# Editing a minibinder against a bacterial DUF5666 protein

A phenylalanine on a beta strand stands out among the leucines, acidic residues and lysines of this site on a bacterial DUF5666 domain-containing protein. The binder is a helical protein of 85 residues. All structures and outcomes here are a model's predictions, plausible but untested by experiment.

Target sequence: MTRRLTISAAFALLLLGAPGMSAHDEFRIIGTIAKRQESQLDVKTKEGKTISIALNKETFISRDKKKVAIAELRIGRSVVVDALGDSIDELVALEVRLVPSLAAAPAK

Starting binder: SSKEKKEIRKIIINLLIKLYPIVKILEEMLDEGNLDEEKIEKLEKEAEKVIKQIKEYLAKLDDPRLQQFFNMIYNRFMVVVKKLQ

The two are predicted to dock like this:
């Protein structure tokens, strides 16, 4: 009885240390919009890699927790994209959040 | 078959993408205090219809990752519905 509770606590720590297991179908892409088409968003990450993500008419797009039009997804804007897919090459967006770019105005 | 399972996965993903905005709108209505009961009831019924479809397709797969992601969205739906009661 008591030893199994100890194993459960270690299992909880293992889950916290292995976030990739929950990310196989769910992806979070953070970066700058590099290309924008009707049904596709290309996001350039901090590492310089460009990730292509499919959009559909039902994708939730927001800024400051408010729904915004797809026209707000302009090249150069910073975004956080939550996406689903079998791999990084087959992503469909669940949500696109427009976020501030703190580095865009270093003089301020 | 492998091809059939891939097609079923695509169907489930599209249904999840339909469900997620419904849950987000309900959460926004709760957060803003917008208690339009008719709109809430319509959204809850639509979400329940989509959830039923996801469950039926998931039953055809052994895909614990996709099941886990659905369970997360479903839990958020159940929480927001309870709070809107």
């Amino acid at each position: 009885m008591t030893r199994r509770l100890t194993i459960s606590a270690a299992f909880a720590l293992l889950l916290l240390g292995a976030p990739g297991m929950s990310a196989h179908d769910e992806f979070r892409i953070i970066g700058t919009i590099a290309k924008r088409q009707e049904s596709q968003l290309d996001v350039k990450t901090k590492e310089g890699k460009t990730i292509s993500i499919a959009l559909n008419k039902e994708t939730f797009i927001s800024r400051d927790k408010k729904k915004v039009a797809i026209a707000e997804l302009r090249i150069g804007r910073s975004v956080v994209v939550d996406a689903l897919g079998d791999s990084i090459d087959e992503l469909v967006a669940l949500e696109v959040r427009l976020v501030p770019s703190l580095a865009a105005a270093p003089a301020k | 078959s492998s091809k059939e399972k891939k097609e079923i996965r695509k169907i489930i993903i599209n249904l999840l993408i339909k469900l997620y905005p419904i849950v987000k709108i309900l959460e926004e209505m709760l957060d803003e205090g917008n208690l339009d009961e008719e709109k809430i009831e319509k959204l809850e019924k639509e979400a329940e219809k989509v959830i039923k479809q996801i469950k039926e397709y998931l039953a055809k797969l052994d895909d614990p990752r996709l099941q886990q992601f659905f369970n997360m969205i479903y839990n958020r739906f159940m929480v927001v519905v309870k709070k809107l009661q």

Each candidate is made from, and compared with, the current lead, initially the starting binder. Edited residues belong to the binder, and the residues they touch belong to the target.

1. Should L16R with K18L be considered a gain-of-binding candidate? In helix 1, Leu16 rests on target Leu84 and Lys18 on Glu58. No, predicted binding drops sharply, and no reliable pose emerges. A charge against hydrophobic Leu84 may be responsible, though the edits are not separated.

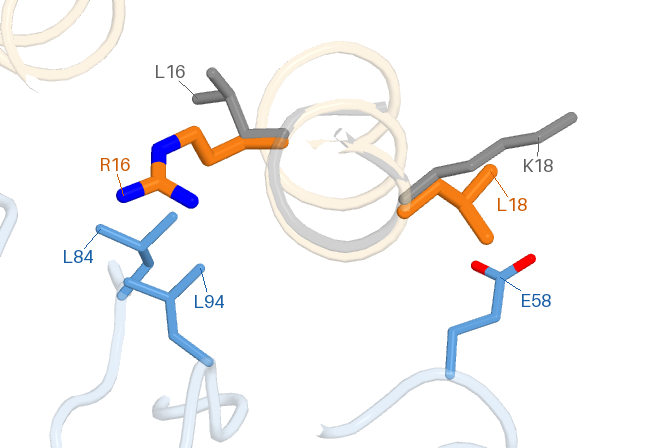
L16R and K18L are overlaid on the earlier pose near target Glu58, Leu84 and Leu94, with old side chains gray, new ones orange and target residues blue. These views use one predicted model apiece and draw its polar contacts as dashes; the text counts only contacts that most of the models share.

2. Is I13E with R65Q expected to keep, gain or lose binding? Ile13 touches target Leu84, and Arg65 in helix 3 touches His24. It is likely to lose binding. Its placement is uncertain, but glutamate is plausibly a poor cover for a leucine.

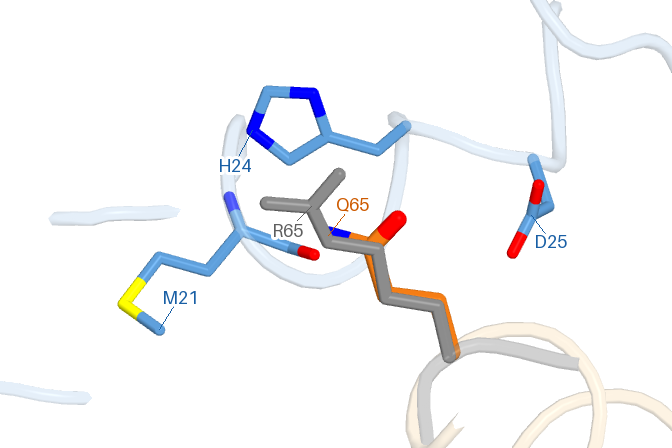
R65Q is overlaid on the earlier pose near target His24 and Asp25.

3. Would I17F with E32Q be a step backward? In helix 1, Ile17 lies against target Val92 and Leu94, while Glu32 pairs with Lys66. Yes, modelled binding worsens, leaving no dependable pose. Crowding by the ring or loss of the salt bridge could contribute.

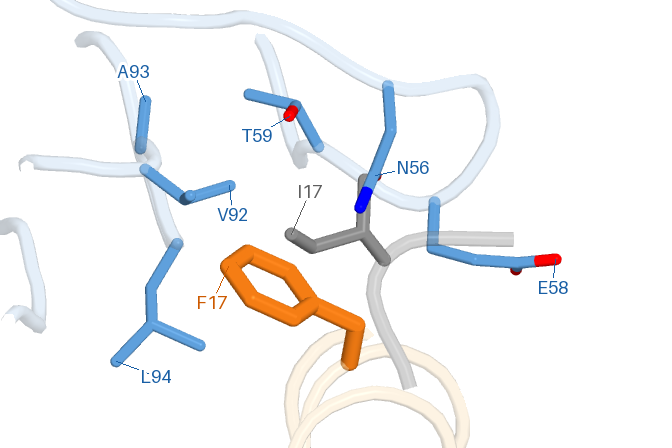
I17F is shown among target Asn56, Val92 and Leu94.

4. Does Y20N with F69I hurt binding? Tyr20 in helix 1 contacts target Leu94 and hydrogen-bonds to Glu95; Phe69 in helix 3 touches Glu26, Leu84 and Leu94. No, predicted binding is essentially unchanged, and the current lead stays. Asn20 keeps Leu94 and the hydrogen bond, Ile69 keeps Leu84, and binder Ile17 gains target Asn56. The smaller side chains apparently suffice.

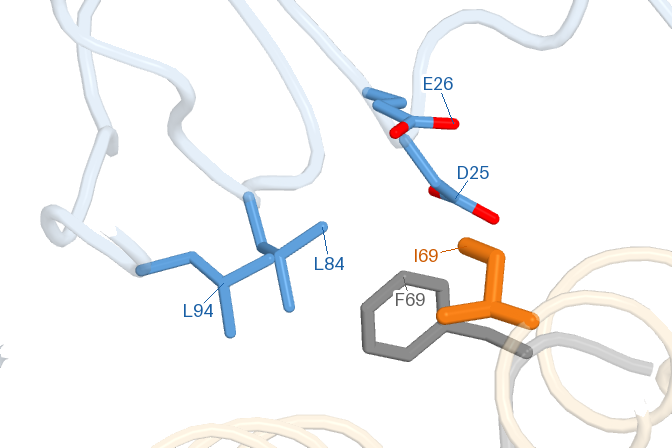
F69I appears beside target Glu26, Leu84 and Leu94.

5. Is binding lower or higher after R9I? Arg9 in helix 1 forms salt bridges with target Asp25 and Asp86. Lower, the model predicts, with no settled pose. Isoleucine cannot pair with these loop carboxylates, which suggests that the positive charge matters.

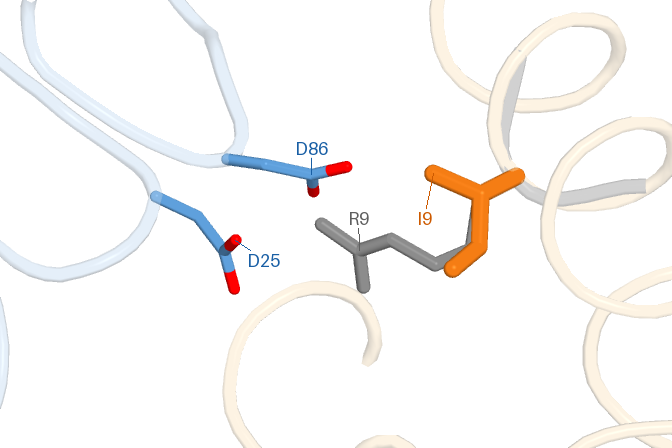
R9I is overlaid on the earlier pose near target Asp25 and Asp86.

6. Should P21K with L66R count as a gain in binding? Pro21 in helix 1 grazes target Glu58, and Leu66 in helix 3 makes a backbone hydrogen bond to Asp25. Yes, the predicted gain is large, and this becomes the current lead. In a shifted pose, Lys21 pairs with Glu58 and Arg66 with Asp86; binder Ile17 also reaches Glu58, while binder Arg9 loses its bridge to Asp25. Better charge matching probably helps, though neither edit can take sole credit.

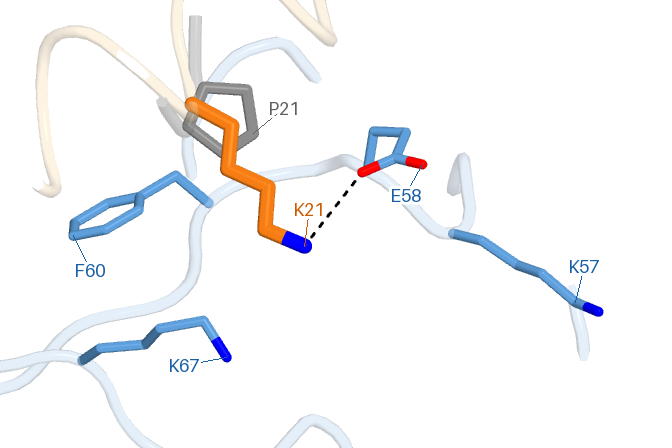
P21K is shown near target Glu58, Phe60 and Lys67, with the old binder laid onto the new pose.

7. Is K21R with E28N likely to keep, gain or lose binding? Lys21 pairs with target Glu58, and Glu28 in helix 1 hydrogen-bonds to the Lys67 backbone. Likely to keep it, and neither edit is adopted. The pose shifts, with Arg21 preserving the salt bridge but lying near positive Lys67, and Asn28 only brushing Phe60 and Lys65. Either basic residue seems able to serve Glu58.

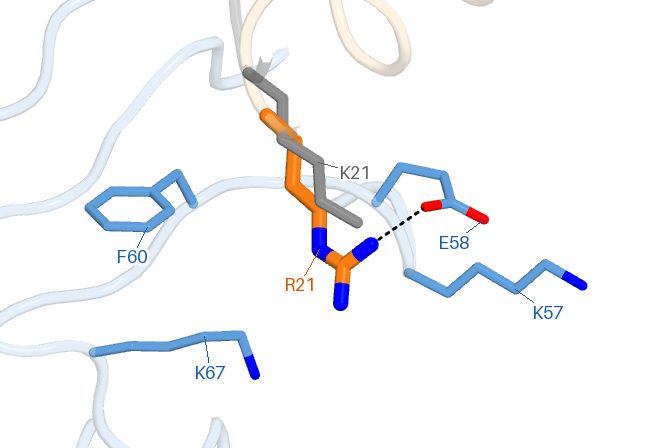
K21R appears beside target Glu58, Phe60 and Lys67.

8. Would Y20E with E41T set the binder back? Tyr20 engages target Leu94 and Glu95, whereas Glu41 in helix 2 has no lasting contact. Yes, computed binding worsens greatly, without a credible pose. Repulsion between the new glutamate and Glu95 is a reasonable suspect.

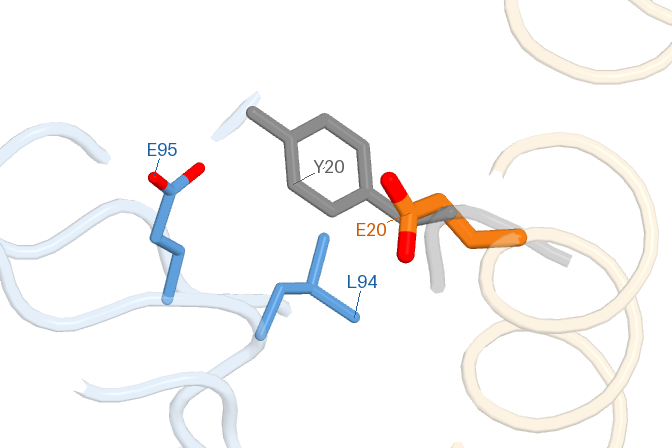
Y20E is shown with target Leu94 and Glu95.

9. Does N14L with Y20I hurt binding? Asn14 in helix 1 hydrogen-bonds to target Asn56, as Tyr20 does to Glu95. Yes, predicted binding suffers badly, and the binder cannot be placed reliably. Neither new side chain can form hydrogen bonds, so either lost bond might matter.

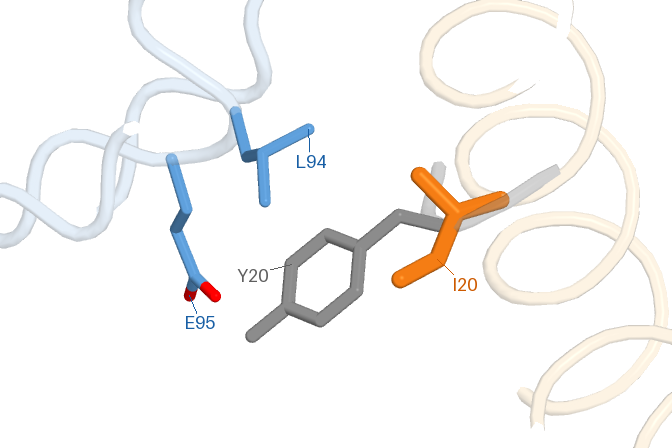
Y20I is shown with target Leu94 and Glu95.

10. Is binding lower or higher after F69I alone? Phe69 still spans target Glu26, Leu84 and Leu94. Higher, by prediction, and the edit joins the current lead. Ile69 touches only Leu84 and the pose shifts, perhaps because less bulk lets the helices settle better. The contacts alone do not explain the gain, and candidate 4 suggests that it depends on the surrounding sequence.

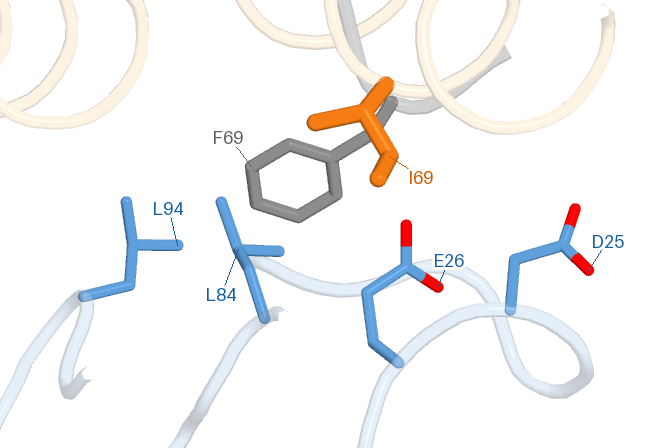
F69I appears among target Asp25, Glu26, Leu84 and Leu94.

11. Should Y20N with R66L be considered a gain-of-binding candidate? Tyr20 meets target Leu94 and Glu95, and Arg66 pairs with Asp86. No, it loses binding in the model. The pose moves, Asn20 retains only Leu94, and Leu66 skims Asp25. Since Y20N is tolerated in candidate 4, losing the arginine is the likelier cause.

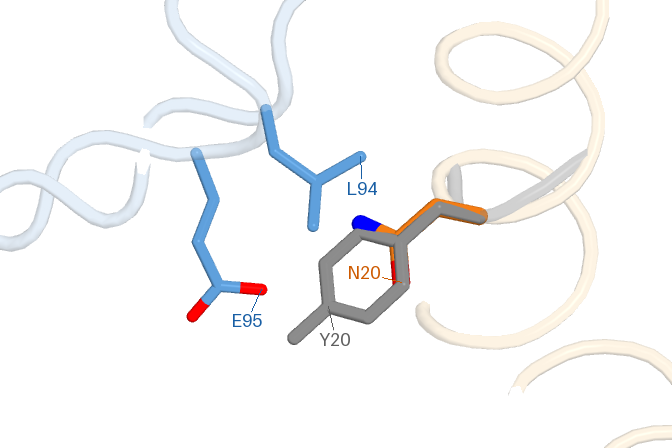
Y20N is shown near target Leu94 and Glu95, with the old binder laid onto the new pose.

12. Is R65H expected to keep, gain or lose binding? Arg65 now bridges to target Asp25 and Asp86 and hydrogen-bonds to the Gly85 backbone. Likely to keep it, so the current lead stands. In a shifted pose, His65 touches and hydrogen-bonds to Asp25. Neighbouring binder Arg66 may already supply enough charge.

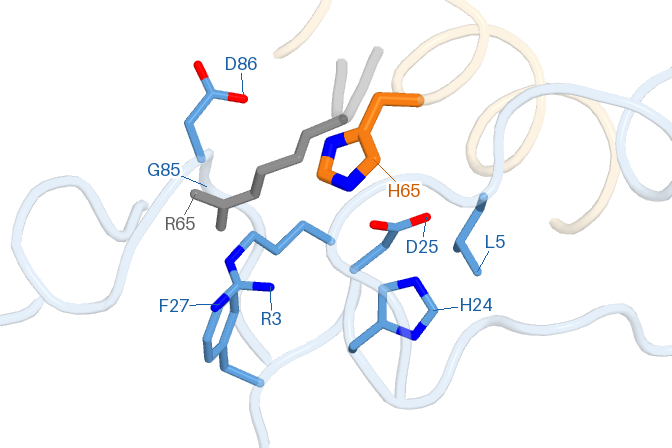
R65H appears near target Asp25, Gly85 and Asp86.

13. Would Y20N with K24S be a step backward? Tyr20 contacts target Leu94 and Glu95; Lys24, a helical turn away, leans on Phe60 and pairs with Glu95. No, it is a predicted step forward, and both edits enter the current lead. Asn20 keeps Leu94 and the Glu95 hydrogen bond, and Ser24 still touches Phe60. Binder Arg9 regains a bridge to Asp86, while binder Ile13 and Lys18 lose Val92 and Glu58, respectively. These mixed changes offer no clear explanation.

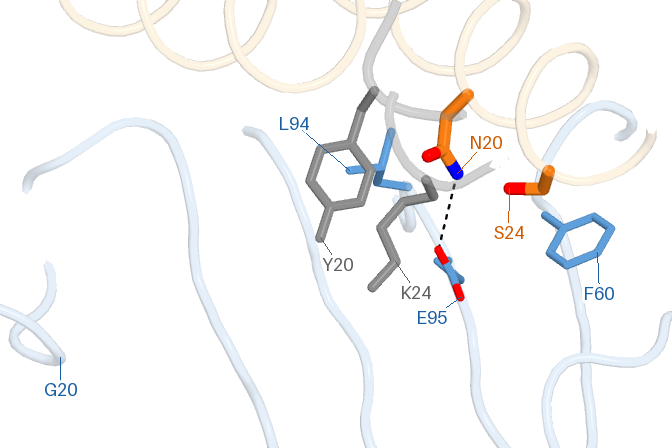
Y20N and K24S are shown with target Phe60, Leu94 and Glu95.

14. Does E28R with R66M hurt binding? Glu28 touches target Lys66 and bonds to the Lys67 backbone, while Arg66 now pairs with Asp25 and Asp86. Yes, the expected harm is severe, and no convincing pose remains. Both edits plausibly spoil charge matching, adding a positive charge beside lysines and removing one beside aspartates.

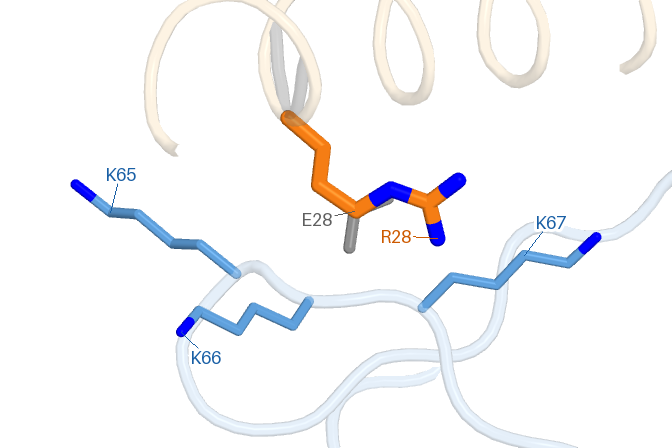
E28R is overlaid on the earlier pose near target Lys65, Lys66 and Lys67.

15. Is binding lower or higher after R9Y with E32D? Arg9 pairs with target Asp86, and Glu32 hardly reaches Lys66. Much lower, according to the model. In a different pose, Tyr9 lies against Phe27, Leu84, Gly85 and Asp86, and Asp32 has no stable partner. Together with R9I, this suggests that packing cannot replace the arginine's charge.

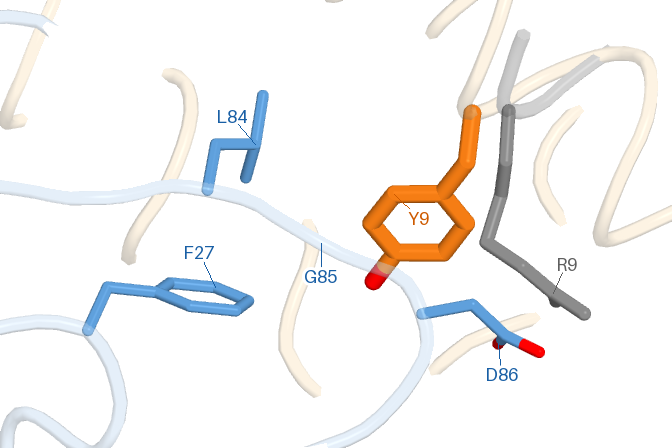
R9Y is shown near target Phe27, Leu84 and Asp86, with the old binder laid onto the new pose.

16. Should R65K count as a gain in binding? Arg65 at this stage simply rests against target Asp25. No, the predicted effect is neutral, and the edit is not kept. Binder Lys65 makes the same contact, so, as with histidine, the position appears tolerant.

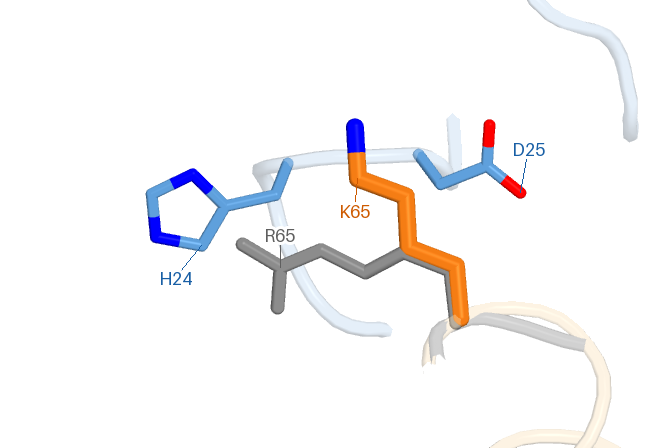
R65K is shown near target His24 and Asp25, with the old binder laid onto the new pose.

17. Is E28Q expected to keep, gain or lose binding? Glu28 contacts target Lys66 and hydrogen-bonds to the Lys67 backbone. Likely to keep it, leaving the current lead in place. Gln28 preserves both interactions, implying that a negative charge is unnecessary here.

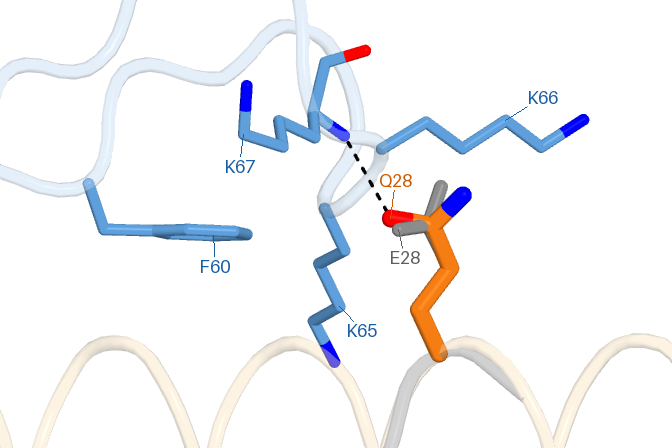
E28Q is shown near target Lys66 and Lys67, with the old binder laid onto the new pose.

18. Would K21Y with K83A be a step backward? Lys21 pairs with target Glu58 but sits near positive Lys67; Lys83 in helix 3 has no regular contact. No, predicted binding improves, and this becomes the current lead. Tyr21 lies across Glu58, Phe60 and Lys67, while Ala83 stays off the interface. Binder Lys18 regains Glu58, and binder Arg66 adds a bridge to Glu26. Broader packing and less repulsion may explain the gain, although K21Y is not tested alone.

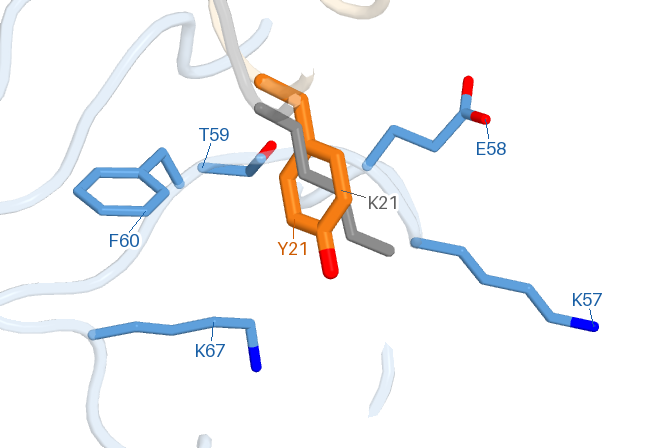
K21Y appears beside target Glu58, Phe60 and Lys67.

Candidate 18 is the best design overall, with far better predicted binding than the start and a confidently modelled interface. Relative to the starting binder, it carries Y20N, P21Y, K24S, L66R, F69I and K83A.

Final binder: SSKEKKEIRKIIINLLIKLNYIVSILEEMLDEGNLDEEKIEKLEKEAEKVIKQIKEYLAKLDDPRRQQIFNMIYNRFMVVVKALQ

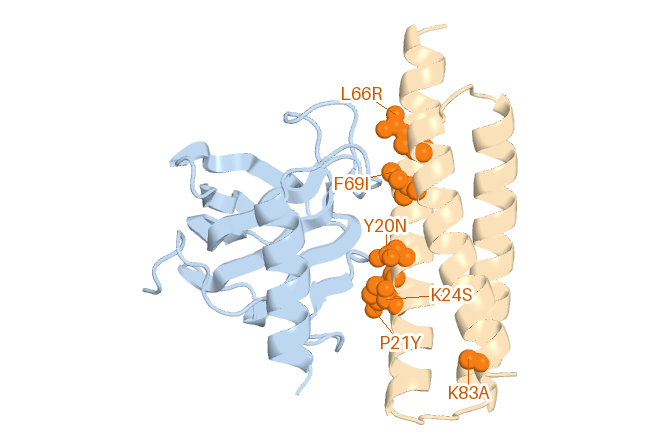
The final complex shows the target in pale blue and the binder in pale orange, with side chains that differ from the start as orange spheres.

Against this target, the predictions favor an aliphatic centre, with binder Ile13, Leu16 and Ile69 on target Leu84, and binder Ile17 on target Val92 and Leu94. Beside it, they favor arginines at binder positions 9 and 66, facing the acidic loops around target Asp86 and Glu26. Binder position 20 suits a neutral side chain that can touch Leu94 and hydrogen-bond, although the bond to Glu95 is not evident in the final model. Near target Phe60, tyrosine at binder position 21 and serine at 24 fit well. Position 28 accepts glutamate or glutamine against the target's lysine loop, and position 65 accepts arginine, lysine or histidine.

The predictions disfavor removing either key arginine, putting charge or extra bulk in the centre, placing glutamate or isoleucine at position 20, and pointing arginine at the target's lysines. Apart from the loss of binder Arg9, these cautions rest on paired edits, so each is less certain on its own.